# Shaping a minibinder against peptidyl-tRNA hydrolase

The binder covers a largely hydrophobic helix on peptidyl-tRNA hydrolase, together with a neighboring strand and the loop that follows it. It is an 84-residue minibinder that meets this surface with three helices. All structures and outcomes here are computed rather than measured, so real binding may differ.

Target sequence: LDSQHSQDVNPVFLQQLRELDIPEEAAKQALLHTRNVSAEEAAMYYFNKLENEEEGDDDLMFKMVFVVNMDLAMGVGKVSLVVWMCSVFMYMIHLEETAWTFDTRAKKVVVQGTNVAHLLELQALAMSLSLPTYLVQDAGLTQVEAGSRTVLAIMGEEEIVNNVTGSLKLL

Starting binder sequence: ESFDASKKLGEKYKELIEAALKNKESFRKYLKSLFYNIKDEYFKQNGGSPEFQKLVSLRIDKFIDEDLDEVFEYWKKALEEIKQ

The two are predicted to dock like this:
């Protein structure tokens, strides 16, 4: 029954942030993110976040990486279709806006994977880091046999996703 | 409105866009079956409550039946601007 409420903040710190002209709701969120340690830490979080919003805040950056099984030698058009469908589907899982804006929300990168074994190793590593993954099985999309594992999608915070796929060659 | 994002998608996936616009209803049927297949495999791999899986099915239906028409229009405009 009890969901975590963002209202459990130190009232003294909250007042100090209001005295710095930080809006109350933003002040509450900043205190929760910095674990109610101090008004100073919360204020630093808020002003850093505010400055970064004009340039695209890295803390809000969501990255999708699509690892293509190069062993299957799929045509470029088919790879593009699979990647596009995966990106649309991943937005549906995390739907925050209408579907027609889905392609602008997250950084999308397509990289080369060697074969199925490589994709499975990457998936296991991503899962060990609590990253959502999806290993695509072809249902007749491409030039390959149905059931073939064509693309591995990995999604999450950019720094963590880069730990899994950052060394792979772009497609 | 995010017209620029749809335009850049059209330039990047030109072959897909042209094929879809040539036969929208065939593309819609094909895409729906693919999204349901993707949904089933996603939840097999990651789990999810029956309620959440049903929600995703409704989102697929909405995208295919309603939002895809807007995608087609953005793609159409993107292709026309390339001709300039």

Each trial makes its swaps in the best design so far.

## The central helix and its flanking loop

Binder Ile38 rests on target Met85, Phe89 and Tyr134, and binder Phe63 on target Trp84, Val88 and Met92. Does I38Y/F63Y improve binding, or is it a liability?

Prediction: It's a major liability, and the starting design stays. No reliable bound arrangement emerges. Extra bulk at 38 or a buried hydroxyl at 63 may suit this greasy surface poorly.

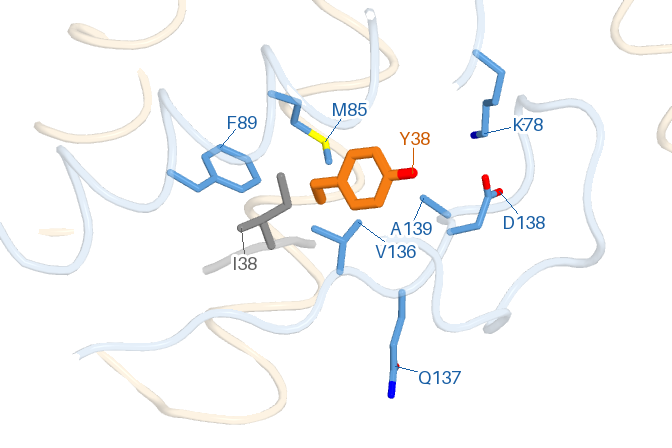
I38Y beside target Met85, Phe89 and Val136, with the old side chain gray, the new one orange and target residues blue. Each close-up shows one of several predicted models, with close polar atoms joined by dashes; the discussion ignores those that don't recur across predictions.

Binder Leu9, in helix 1, lies against target Trp84, while binder Tyr30 grazes target Gly140 and Leu141. What does L9G/Y30F do to affinity?

Prediction: It raises modelled affinity greatly, and both swaps are kept. Gly9 only brushes target Thr142, and Phe30 has no lasting contact. However, the binder shifts, bringing its Phe35 and Val71 onto target Trp84 and its Trp75 onto target Leu81. Removing the leucine may permit this new seating, though neither swap is tested alone.

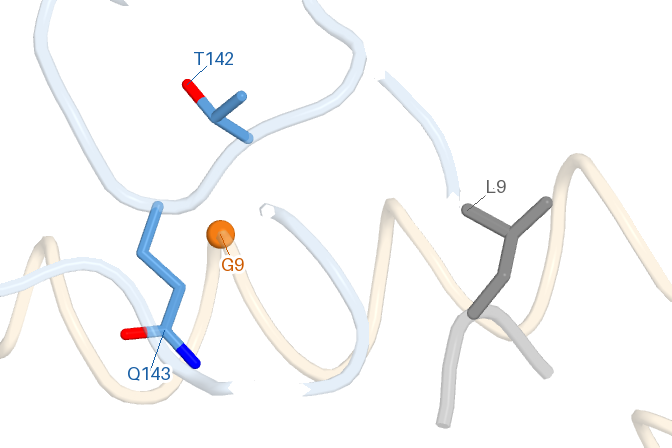
L9G near target Thr142 and Gln143, with the old binder laid onto the new pose.

Binder Ser6 and Gly9 skim target Gln143 and Thr142, respectively, and binder Trp75 covers target Leu81 and Trp84. Is the interaction likely to be reinforced by S6D/G9L/W75Y?

Prediction: No, it is likely to be badly undermined, and the swaps are dropped. Asp6 finds no steady partner, Leu9 meets target Thr142 and Val144, and Tyr75 keeps the tryptophan's partners. Binder Phe35 and Ile38 lose target Met92 and Met85, respectively, suggesting a loosened center.

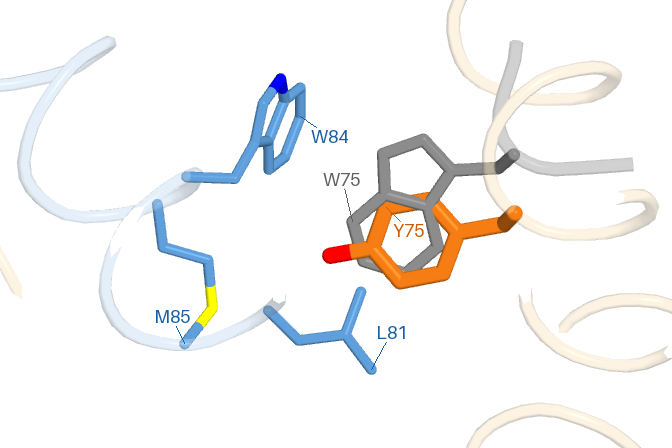
W75Y beside target Leu81, Trp84 and Met85.

In helix 2, binder Leu34 touches target Met85, and binder Phe35 spans target Trp84, Val88, Phe89 and Met92. Does L34I/F35I improve or worsen binding?

Prediction: It worsens expected binding sharply and is discarded. Ile34 holds target Met85 and adds Leu141, but Ile35 scarcely reaches target Phe89. Hydrogen bonds from binder Gln45 to target Gln123 and binder Asn46 to target Thr133 also vanish. A short, branched side chain probably cannot replace the broad ring at 35.

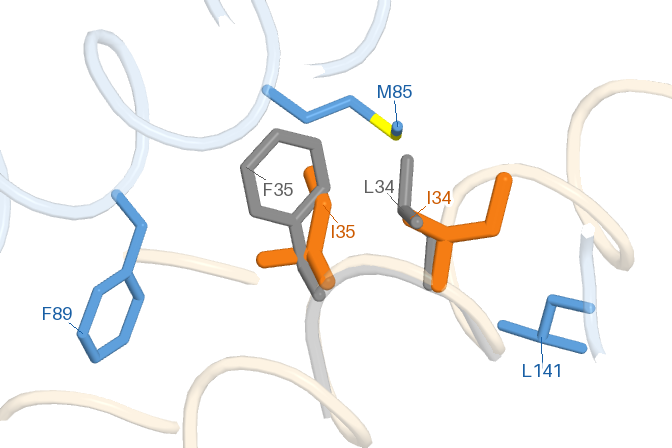
L34I/F35I near target Met85, Phe89 and Leu141, with the old binder laid onto the new pose.

## The ends of the target helix

Binder Tyr13 contacts target Lys78 and Leu141, while binder Phe52 and Val71 sit on target Ile93 and Trp84, respectively. Does Y13D/F52I/V71M render the binder less effective?

Prediction: Yes, far less effective, so the swaps are dropped. The binder cannot be placed with confidence. Losing two aromatic rings while adding a charge may be responsible.

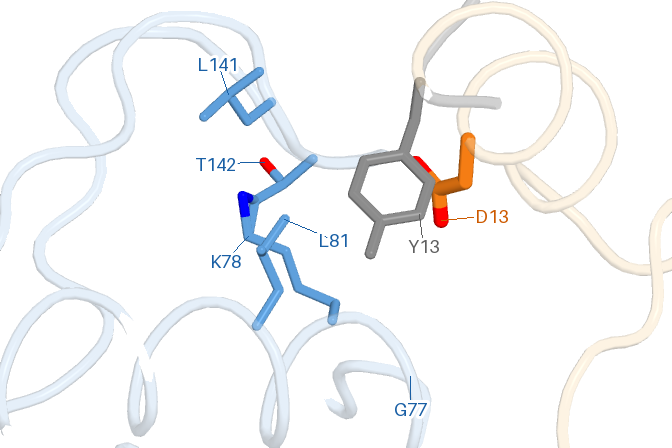
Y13D near target Lys78, Leu81 and Leu141, with the variant laid onto the earlier pose.

Binder Tyr42 nestles among target Phe89, Met90, Ile93 and Tyr134, and binder Arg59 hydrogen-bonds to the backbone of target Met92 and Leu95. Does Y42Q/R59K improve binding, or is it a liability?

Prediction: It's a severe liability and is not kept. The complex becomes uncertain. Glutamine offers less hydrophobic surface than tyrosine, and lysine lacks arginine's branched hydrogen-bonding head, so either could contribute.

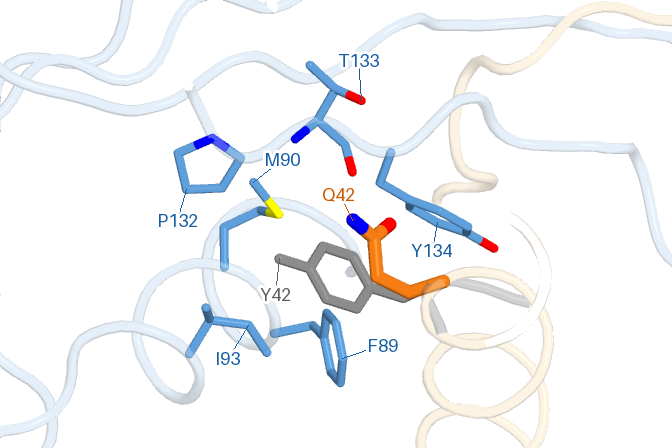
Y42Q near target Phe89, Ile93 and Tyr134, with the variant laid onto the earlier pose.

Binder Tyr13 leans on target Lys78 and Leu141, whereas binder Lys12 and Ile82 have no regular partners. What does K12E/Y13F/I82L do to affinity?

Prediction: It raises computed affinity, and all three swaps carry forward. Phe13 keeps the tyrosine's contacts and adds target Leu81, Leu82 reaches target Gly77, and Glu12 stays free. Added nonpolar contact plausibly helps, although no single swap can take the credit.

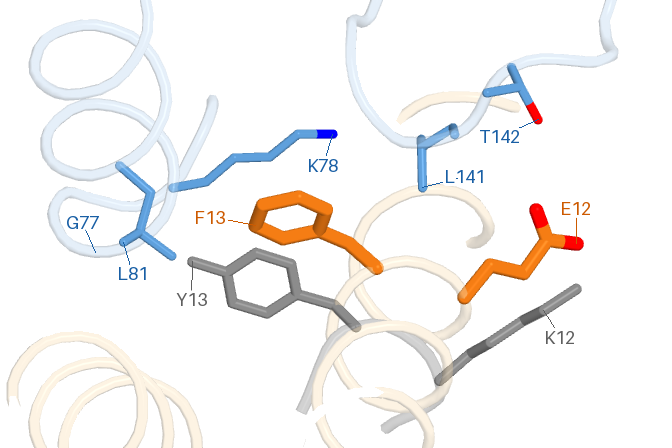
K12E/Y13F with target Gly77, Lys78, Leu81 and Leu141.

## The hydrophobic center

Binder Phe35 now contacts target Trp84, Met85, Val88 and Phe89, and binder Trp75 lies over target Leu81 and Trp84. Is the interaction likely to be reinforced by F35M/W75L?

Prediction: No, it is likely to be greatly weakened, and both rings stay. No dependable pose is found. Both replacements are hydrophobic, which suggests that size and flatness matter too.

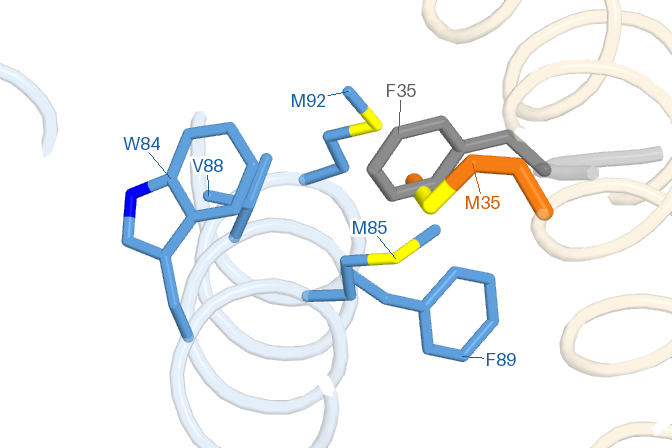
F35M among target Trp84, Met85, Val88 and Phe89.

Binder Phe35 occupies that same patch, while binder Phe43 only grazes target Ile93. Does F35I/F43R improve or worsen binding?

Prediction: It worsens modelled binding greatly and is discarded. The binder's placement is unresolved. Another setback involving F35I points toward the lost ring, though a charge near target Ile93 could also hurt.

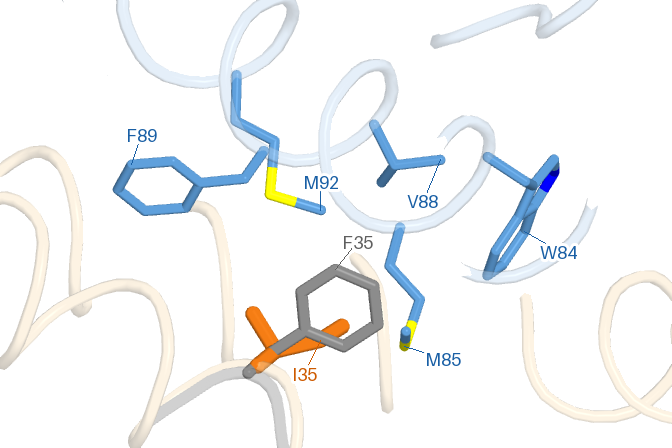
F35I among target Trp84, Val88, Phe89 and Met92.

Binder Phe43 skims target Ile93, and binder Phe63, in helix 3, presses on target Trp84, Val88 and Met92. Does F43S/F63K render the binder less effective?

Prediction: Yes, much less effective, so neither swap is kept. No convincing complex forms. Burying lysine's charge among nonpolar side chains is probably costly, and serine may add to the loss.

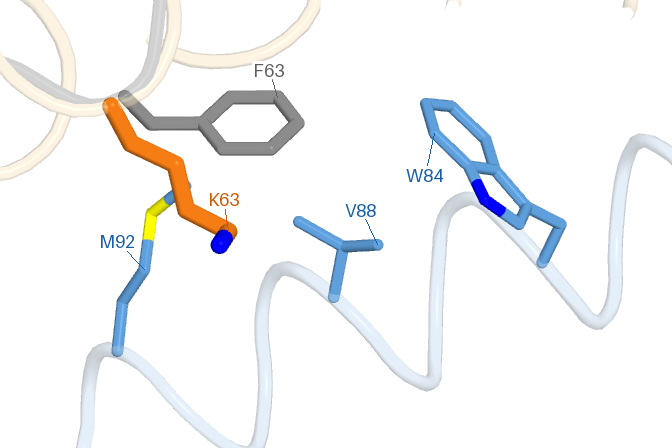
F63K near target Trp84, Val88 and Met92, with the variant laid onto the earlier pose.

## The strand, loop and rim

Binder Leu34 and Ile38 both touch target Met85, and Ile38 also meets target Phe89 and Tyr134. Does L34R/I38M improve binding, or is it a liability?

Prediction: It improves expected binding, and both swaps join the best design so far. Arg34 retains target Met85 and hydrogen-bonds to the backbone of target Ala139. Met38 keeps the isoleucine's partners and adds target Cys86. The binder also shifts, setting its Phe30 on target Leu81 and its Leu31 on target Trp84. Long, flexible side chains seem to gain reach here while preserving packing.

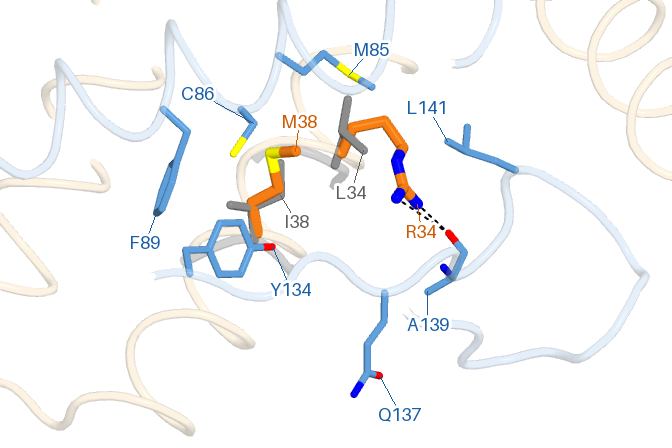
L34R/I38M with target Met85, Cys86, Tyr134 and Ala139.

Binder Gly9 now has no steady partner, while binder Trp75 covers target Ser80, Leu81 and Trp84. What does G9W/W75L do to affinity?

Prediction: It lowers computed affinity steeply and is dropped. Trp9 reaches target Val76, but Leu75 makes no lasting contact. The pose moves, and binder Phe13 and Leu16 lose target Lys78 and Leu141, respectively. Bulk at 9, the missing ring at 75, or both may unseat the binder.

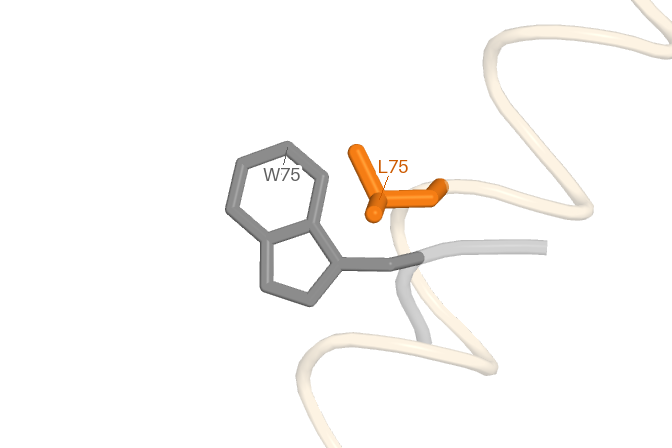
W75L, with the old binder laid onto the new pose and no target residue near enough to draw.

Binder Asn37 brushes target Ala139, and binder Tyr74 has no consistent target contact. Is the interaction likely to be reinforced by N37Y/Y74K?

Prediction: No, it is likely undermined, and the swaps are set aside. Tyr37 settles on target Ala139, and Lys74 stays free. Binder Phe30 and Trp75 lose target Leu81 and Ser80, respectively, yet binder Arg59 gains a salt bridge to target Glu96. These mixed changes do not clearly explain the decline.

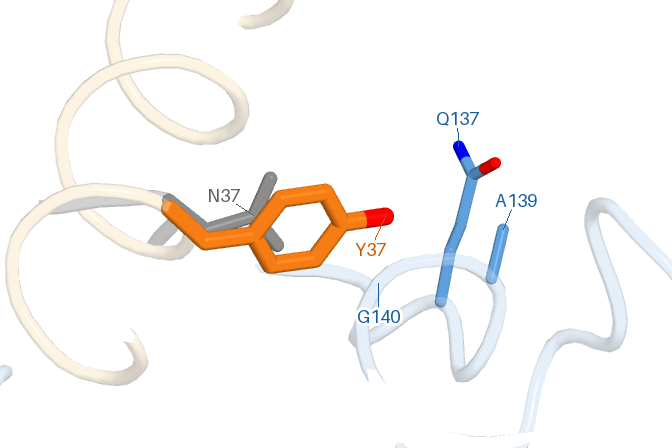
N37Y beside target Gln137, Ala139 and Gly140.

Binder Asn37 lightly touches target Ala139, while binder Glu41 lies against target Tyr134 and hydrogen-bonds to it. Does N37Y/E41D improve or worsen binding?

Prediction: Neither; it looks neutral and is not adopted. Tyr37 again rests on target Ala139, and the shorter Asp41 preserves both interactions with target Tyr134. This hints that Y74K drove the previous loss, without proving it.

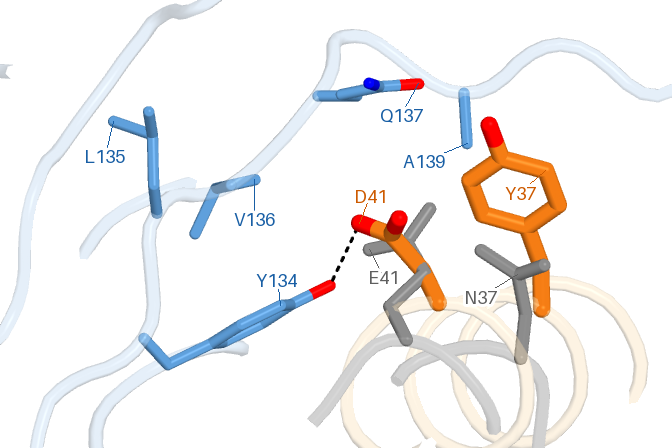
N37Y/E41D with target Tyr134, Gln137 and Ala139.

Binder Leu16 touches target Leu141, whereas binder Gly10 and Lys54 lack steady partners. Does G10D/L16F/K54R render the binder less effective?

Prediction: No, it is expected to be about equally effective, so the best design so far stands. Phe16 covers target Gly140 and Leu141, Asp10 grazes target Gly75, and Arg54 remains free. The extra contact at the rim apparently adds little.

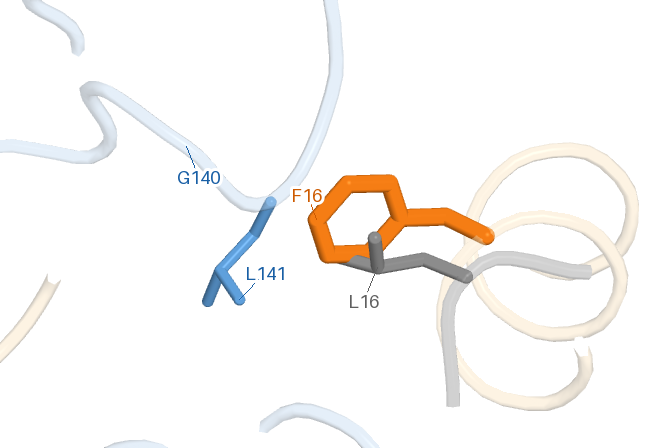
L16F beside target Gly140 and Leu141.

## The whole interface

The overall best design carries L9G/K12E/Y13F/Y30F/L34R/I38M/I82L. It is predicted to bind far better than the start, through a confidently modelled interface.

Final binder sequence: ESFDASKKGGEEFKELIEAALKNKESFRKFLKSRFYNMKDEYFKQNGGSPEFQKLVSLRIDKFIDEDLDEVFEYWKKALEELKQ

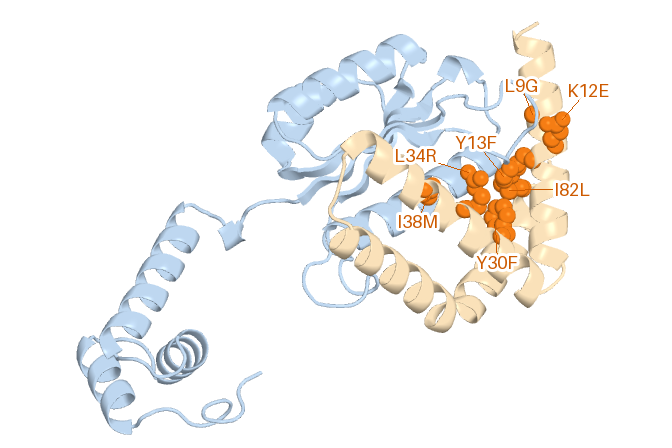
The final complex, with the target pale blue, the binder pale orange and side chains that differ from the start as orange spheres.

The predictions favor aromatic rings at binder positions 13, 35, 42, 63 and 75, covering the target helix from Gly77 to Ile93. They also favor flexible Arg34 and Met38 between that helix and the adjoining strand and loop, and a tiny residue at position 9. Around this core, binder Arg34, Gln45, Asn46 and Arg59 hydrogen-bond to the target backbone, and either acidic side chain at 41 can engage target Tyr134.

Because the swaps come in groups, these preferences remain inferences. The predictions argue against shrinking the core rings or replacing them with polar or charged groups, against adding bulk at 9, and against placing tyrosines at 38 and 63 together.